Side-chain substitutions in an antibody Fv modelled against a bacterial cupin

The target is a bacterial cupin type-2 domain-containing protein, or possibly one domain of it. The site considered here consists mainly of loops, in which prolines and other nonpolar residues lie among acidic side chains.

Target sequence: MPNILRATDRPTDAPRTIKFEGGHYGADVSFFAVVSDPGKRVGLHVHPYTEIWMVQEGMVRFRAGEEIVEAEPGDIMIVEPETAHGFENIGDGVLKMMCIHDAPGITQTFLDPDDA

Starting antibody Fv: VH: EVQLQESGPSLVKPSQTLSLTCSVTGDVKSVNAVSWIRKFPGNKLEYMGYILNDGRTYYHPSLKSRISITRDTSKNQYYLQLNSVTTEDTATYYCASSPYPVWGAGTTVTVSS VL: DIVLTQSPATLSVTPGDSVSLSCRASQSVNFALHWYQQKSHESPRLLIKYARTLLSGIPSRFSGSGSGTDFTLSINSVETEDFGMYFCQQLDQLPYTFGGGTKLEIK

This is the structural model for those sequences.
């Protein structure tokens, strides 16, 4: 019997961004399914594991290490462990992207505590 | 595979600066950060801090006033400096890689008059 | 700081016995817990990452379980090469912290 997390079971006031930690279900990966309004950003942080970003809708600018990269739907970005990274929605509409974490739980260390 | 090896003095006098080197060989490009960890007599381990490939550092709050972690990318070497040591800094010092945590063999440092 | 408490401090067993080592955290560390082995005169060796993921090359008699605050390292049918120190490390929050260790020794 598969485990099913129904969208209709989420509270109506739940955040639009979905946080899924796979360890609770025997999986070794976790993710954020990001929904972000224009101009919103996430500050620089690191993980002890690889993170994979796939843009589904909208346009993103993100920093990875010393690189600043703009990405659009269909682009896949791979962030190596212990690499400082963050992003900003630079489009006119909503940004939707998958941020896959190669661990059963999500660990984030923000480099500026005010960004946490 | 990657290998890490610590080197430096085995004896340091109180109030002096402890300086250690971590040399990284093998698959050096797989190393995204280097951490320093020490093991006190009695097997207590303390995470001292790290340096990322972009030079950003983290230091344990109890050590922040006297610790420095640096690197030389051309030599694949990482350095620990701990100022104003006391006998309580006597420990075995390790460097370790990230994301694949390979530890060096450790170097024992005694702080004594 | 997150305190990791390992028990027992020493575990004396005969080869062939099955054992469990405990690591308890003072607050949730989610799945961000590693298990290390350190034999005499050797470097620490990572056995289990993220509570339960066995690293390549580690014998399948080792396993990890738990999440949140309670974690277990199990060894089915201890072999003579398994004697040594075992410690856990949390990497959920800085400063990262270690448990006090469990010594696995021959009875």
């Amino acid at each position: 019997m598969p485990n099913i997390l129904r969208a209709t079971d989420r509270p109506t006031d739940a955040p639009r961004t979905i946080k899924f930690e796979g360890g609770h279900y025997g999986a070794d990966v976790s993710f954020f399914a990001v929904v972000s309004d224009p101009g919103k950003r996430v500050g620089l942080h690191v993980h002890p594991y690889t993170e994979i970003w796939m843009v589904q809708e909208g346009m993103v600018r993100f920093r990875a290490g010393e690189e600043i990269v703009e990405a659009e739907p269909g682009d896949i970005m791979i962030v190596e462990p212990e690499t400082a990274h963050g992003f900003e929605n630079i489009g006119d509409g909503v940004l939707k992207m998958m941020c896959i974490h190669d661990a059963p739980g999500i660990t984030q260390t923000f480099l500026d505590p005010d960004d946490a | 595979e990657v290998q890490l090896q610590e080197s430096g003095p085995s004896l340091v006098k109180p109030s002096q600066t402890l300086s250690l080197t971590c040399s990284v060989t093998g698959d050096v490009k797989s190393v995204n950060a280097v951490s320093w960890i020490r093991k006190f007599p009695g097997n207590k381990l303390e995470y001292m801090g790290y340096i990322l490939n972009d030079g950003r550092t983290y230091y344990h709050p109890s050590l922040k006033s006297r610790i420095s972690i640096t690197r030389d990318t051309s030599k694949n070497q990482y350095y620990l400096q701990l100022n104003s040591v006391t006998t309580e800094d006597t420990a075995t010092y390790y460097c370790a890689s990230s994301p694949y945590p390979v530890w060096g063999a450790g170097t024992t440092v005694t702080v004594s008059s | 700081d997150i305190v990791l408490t390992q028990s027992p401090a020493t575990l004396s067993v005969t080869p062939g016995d099955s054992v469990s080592l405990s690591c308890r955290a003072s607050q949730s560390v989610n799945f961000a817990l590693h298990w290390y082995q350190q034999k005499s005169h050797e470097s620490p060796r990572l056995l289990i990452k993220y509570a339960r993921t066995l690293l390549s090359g580690i014998p399948s008699r080792f396993s990890g379980s738990g999440s949140g605050t309670d974690f277990t390292l199990s060894i089915n049918s201890v072999e003579t090469e398994d004697f040594g120190m075992y410690f856990c490390q949390q990497l959920d929050q800085l400063p990262y912290t270690f448990g006090g260790g469990t010594k696995l020794e021959i009875k």

All structures and binding changes described here are computed predictions, and none is a laboratory measurement. Heavy- and light-chain residues carry the prefixes H: and L: and are numbered sequentially along each chain, while target residues have no prefix. Each mutant is built on and compared with the reference, the best design so far.

The first mutant is H:N32S + L:N30D. In CDR-H1, H:N32 hydrogen-bonds to the backbone of P81 and rests against P81 and E82, while L:N30 in CDR-L1 hydrogen-bonds to E21. The pair is predicted to weaken binding and is dropped. No reliable pose emerges, but serine may be too short to reach P81, and aspartate may repel E21.

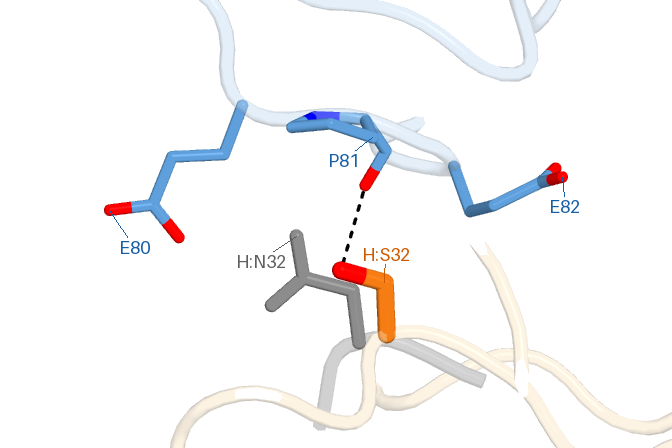
H:N32S beside E80, P81 and E82, with the old side chain gray, the new one orange and target residues blue. These views use one predicted model apiece and draw its polar contacts as dashes; only those that persist from model to model count as bonds in the text.

L:F31L + L:R52E alters a CDR-L1 ring lying on G23, H24 and P104, and a CDR-L2 arginine that forms a salt bridge with D28 and hydrogen-bonds to the G23 and A27 backbones. Predicted binding is essentially unchanged, so the reference stays. Leucine contacts G23, H24 and G105, whereas glutamate only grazes G23. Elsewhere, L:N30 loses its bond to E21 and H:S98 gains one to E82. The salt bridge appears dispensable, or its loss is offset.

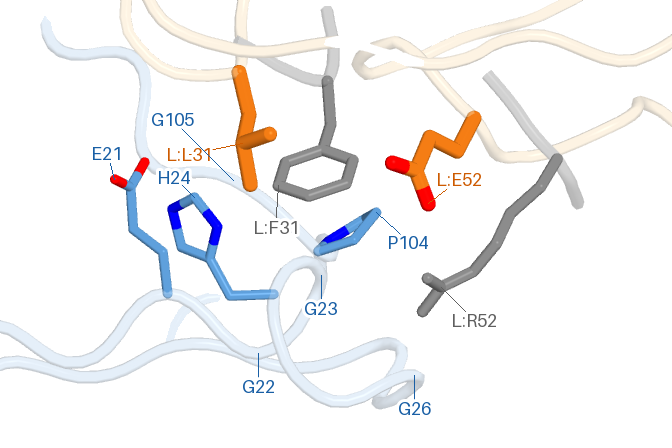
L:F31L + L:R52E with E21, G23, H24, P104 and G105.

In H:L52H + L:F31H, histidines replace that same phenylalanine and a CDR-H2 leucine touching E82. The modelled interaction gets weaker, and the pose is uncertain. A polar imidazole may be a poor replacement for nonpolar surface at either position.

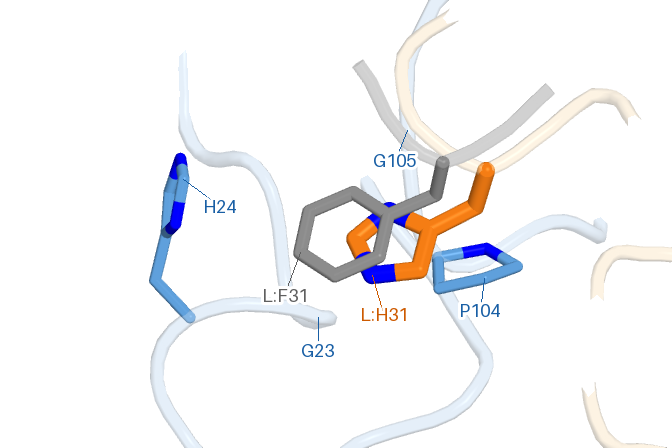
L:F31H with G23, H24, P104 and G105.

H:P99N + L:Y50R changes a CDR-H3 proline resting on P81 and a CDR-L2 tyrosine that hydrogen-bonds to the P48 backbone and lies against Y49, A103 and P104. The calculation disfavors this mutant and gives no dependable contacts. Arginine plausibly fits the tyrosine's largely nonpolar surroundings badly, though the asparagine may also contribute.

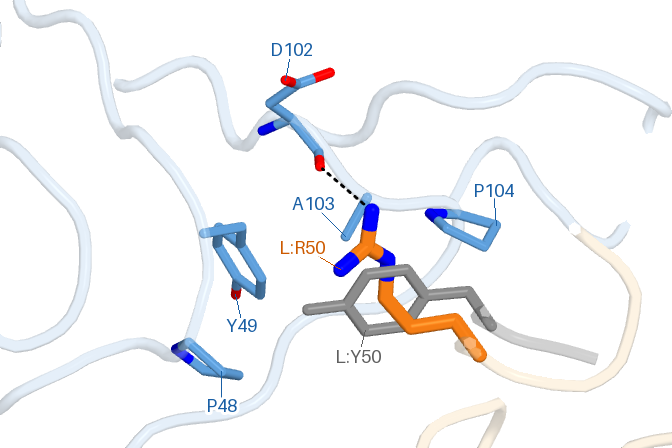
L:Y50R among P48, Y49, A103 and P104.

H:P99I + L:Y96F replaces the proline on P81 together with a CDR-L3 tyrosine that just reaches T109. The modelled interaction holds about level, and neither substitution is kept. Neither new residue touches the target consistently, which suggests that the original contacts matter little.

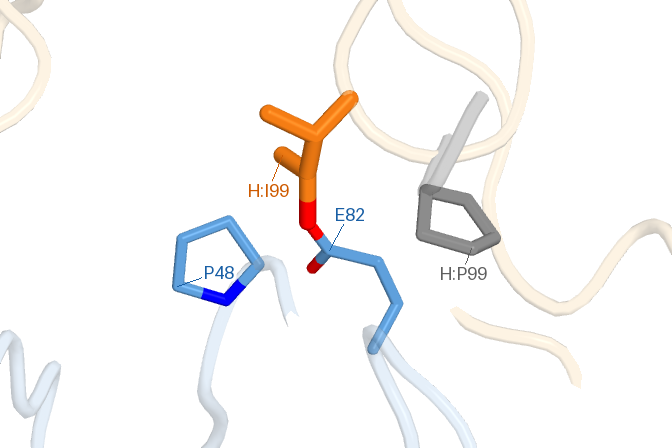
H:P99I with P48 and E82, the old binder superimposed on the new pose.

H:N32D + H:D54G modifies the asparagine bonded to P81 and a CDR-H2 aspartate at the edge of A84. The result is expected to be a weaker binder, with no well-defined pose. Aspartate cannot donate a side-chain hydrogen bond to a backbone carbonyl and would bring negative charge near E80 and E82, while glycine may loosen its loop.

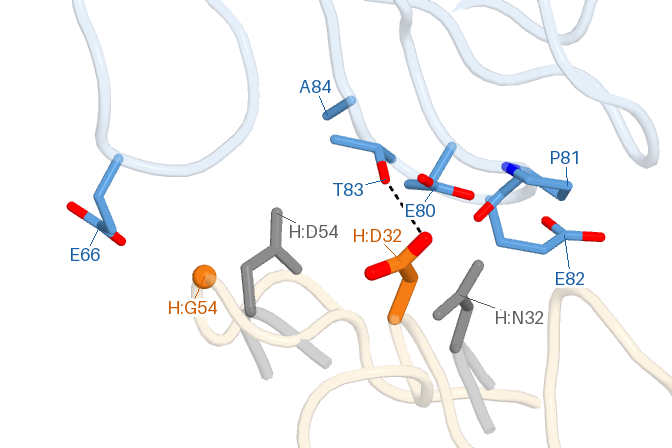
H:N32D + H:D54G with E66 and the stretch from E80 to A84.

H:Y50H + L:L94I involves the CDR-H2 tyrosine, which brushes V46 and T109, and a CDR-L3 leucine that sits on T109. This combination is computed to be unfavorable. Both substitutions could disturb the fit around T109, but without a trustworthy pose the cause remains open.

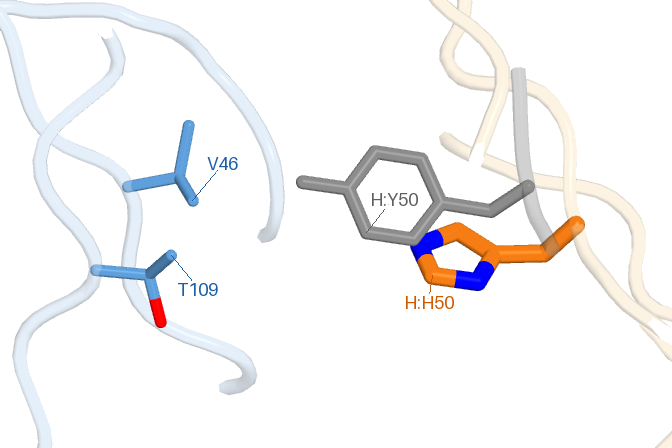
H:Y50H with V46 and T109.

H:R56Y + L:R52W exchanges two arginines for aromatic residues. H:R56 in CDR-H2 only skims L44, A84 and L111, while L:R52 holds the salt bridge to D28. The modelled interaction gets stronger, and this mutant becomes the reference. H:Y56 settles against L44 and L111, and L:W52 covers G23 and P104 while hydrogen-bonding to D28. The rings probably bury these nonpolar patches better than flexible, charged side chains do, although their contributions cannot be separated.

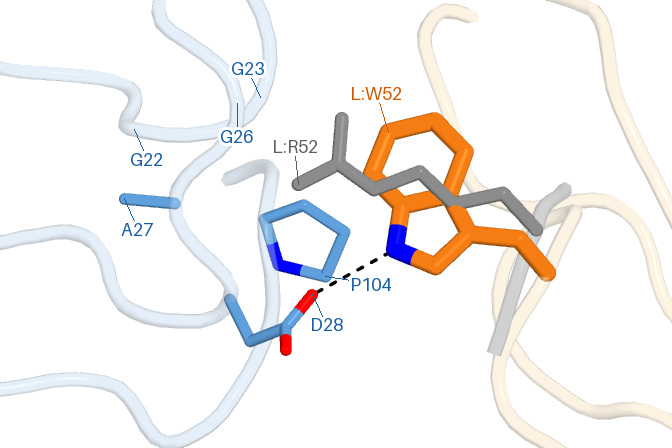
L:R52W with G23, A27, D28 and P104.

On this background, L:Y50E + L:L91F replaces the tyrosine lying against Y49, A103 and P104, and a CDR-L3 leucine in marginal contact with T107. It is predicted to weaken binding greatly, and the Fv cannot be placed with confidence. Glutamate would remove aromatic packing and add charge near D102, and phenylalanine may crowd the interface.

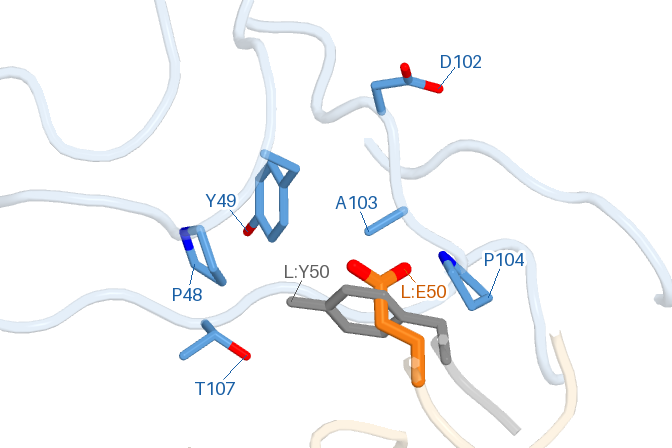
L:Y50E with P48, Y49, D102, A103, P104 and T107.

H:P99Y + L:F31R changes the proline on P81 and the phenylalanine on G23, H24 and P104. The calculation strongly disfavors it and leaves the pose unresolved. Since isoleucine and leucine, respectively, are tolerated at these positions, the bulk of tyrosine or the charge of arginine is a likelier cause than loss of the original residues.

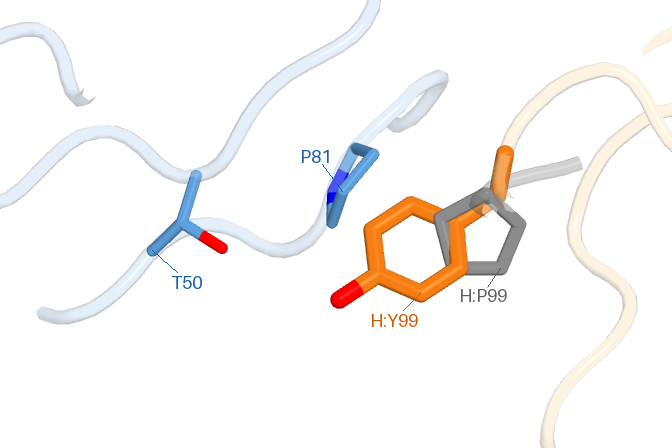
H:P99Y with T50 and P81, the mutant superimposed on the earlier design's pose.

In H:N32W + H:D54S, the outgoing asparagine bonds to the P81 backbone and touches E82, while the aspartate lightly contacts E66 and A84. A much weaker binder is expected, again without a reliable pose. Every replacement of H:N32 so far belongs to a disfavored mutant, which suggests a need for its small amide, though none is tested alone.

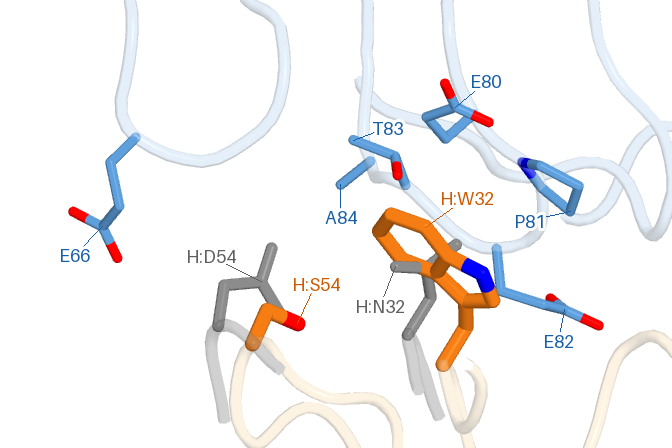
H:N32W + H:D54S with E66, P81, E82 and A84.

H:D54E + H:S98T adds one carbon each to that aspartate and to a CDR-H3 serine lying against E82. The pair is computed to be favorable and joins the reference. H:E54 now meets G65 and A84 and hydrogen-bonds to the A84 backbone, H:T98 stays on E82, and L:Y50 gains a hydrogen bond to T107. Glutamate's extra length probably reaches a backbone NH that aspartate cannot, while threonine may steady CDR-H3.

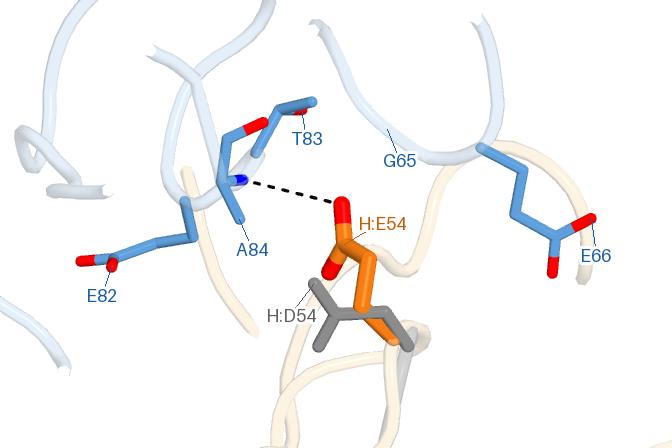
H:D54E with G65, E66, T83 and A84.

H:A33M + H:P99A enlarges a CDR-H1 alanine touching E82 and trims the proline on P81. It is predicted to strengthen binding, and both substitutions are carried forward. H:M33 remains against E82, H:A99 only grazes P48 and E82, and H:N32 acquires a hydrogen bond to T83. Methionine may fill more space beside E82, or alanine may let the neighboring loops settle closer.

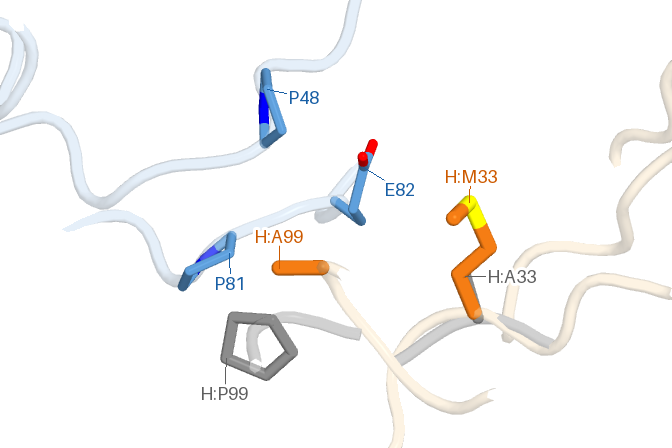
H:A33M + H:P99A with P48, P81 and E82.

H:Y100R + H:P101G alters two CDR-H3 residues that have no persistent contact with the target. The calculation shows no clear preference, and the reference is retained. The new residues also stay clear of the target. H:A99 gains contact with P48 and E82, including a hydrogen bond from its backbone to E82, so additional contacts need not improve predicted binding.

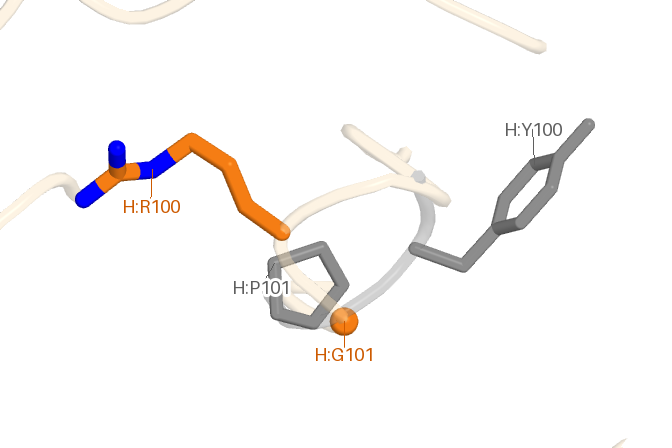
H:Y100R + H:P101G, with the old binder superimposed on the new pose and no target residue near enough to draw.

H:T98M + L:F31T replaces the threonine on P81 and E82 and the phenylalanine that now spans G23, H24, P104 and G105. The modelled interaction gets much weaker. H:M98 bonds to E82 through its own backbone, and L:T31 merely brushes E21, H24 and G105. H:S97 and H:A99 gain contacts, but H:E54 loses its packing on A84, L:Y50 its packing on P48, and L:N30 its bond to E21. Threonine is probably too small to cover the phenylalanine's patch, and methionine may shift the wider interface.

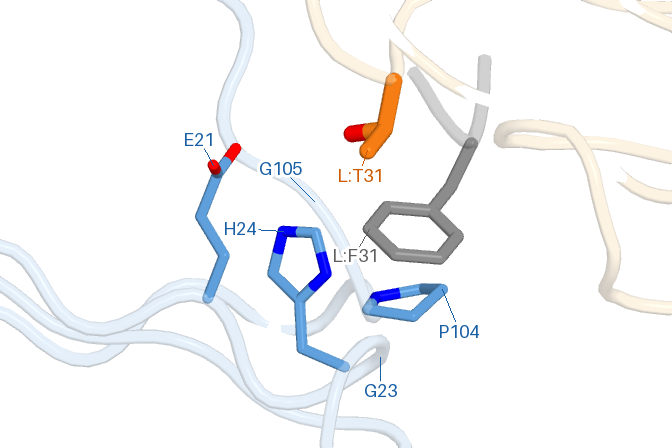
L:F31T with E21, G23, H24, P104 and G105.

The best design overall is therefore H:A33M + H:D54E + H:R56Y + H:S98T + H:P99A + L:R52W. Its interface is modelled with confidence, and it is expected to be a much stronger binder than the starting Fv.

Final sequence: VH: EVQLQESGPSLVKPSQTLSLTCSVTGDVKSVNMVSWIRKFPGNKLEYMGYILNEGYTYYHPSLKSRISITRDTSKNQYYLQLNSVTTEDTATYYCASTAYPVWGAGTTVTVSS VL: DIVLTQSPATLSVTPGDSVSLSCRASQSVNFALHWYQQKSHESPRLLIKYAWTLLSGIPSRFSGSGSGTDFTLSINSVETEDFGMYFCQQLDQLPYTFGGGTKLEIK

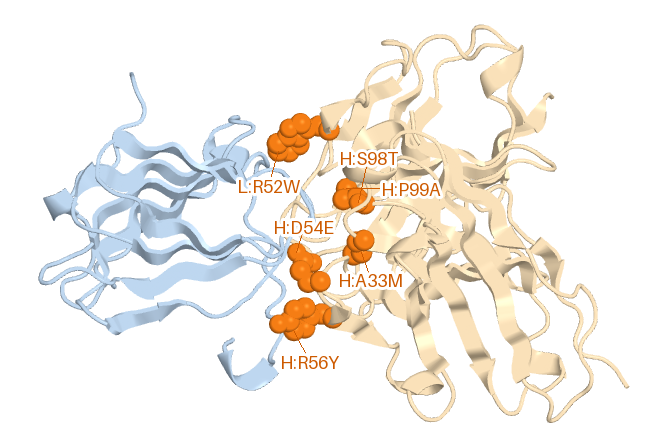
The whole final complex, with the target pale blue, the binder pale orange and side chains that differ from the start as orange spheres.

Against this target, the predictions favor hydrogen bonds to the loop from E80 to A84, combined with aromatic cover of the nonpolar patches. On that loop they favor a small neutral amide at H:N32, bonding to E80, P81 and T83, and a carboxylate at H:E54 long enough to reach the A84 backbone. H:M33 and a compact H:T98 lie against E82, alongside a small H:A99. The preferred rings are H:Y56 on L44 and L111, L:Y50 on P48, Y49, A103 and P104, and L:W52 on G23 and P104, where it also bonds to D28. L:F31 covers G23, H24, P104 and G105, and leucine appears tolerable in its place. The bond from L:N30 to E21 and the packing of H:L52 on L111 and L:L91 on P48 complete the interface.

The predictions disfavor mutants that replace H:N32, put a charge at L:Y50, make L:F31 polar or charged, or introduce methionine at H:T98 or tyrosine at H:A99. Because every substitution is made as one of a pair, these preferences for individual positions remain inferences.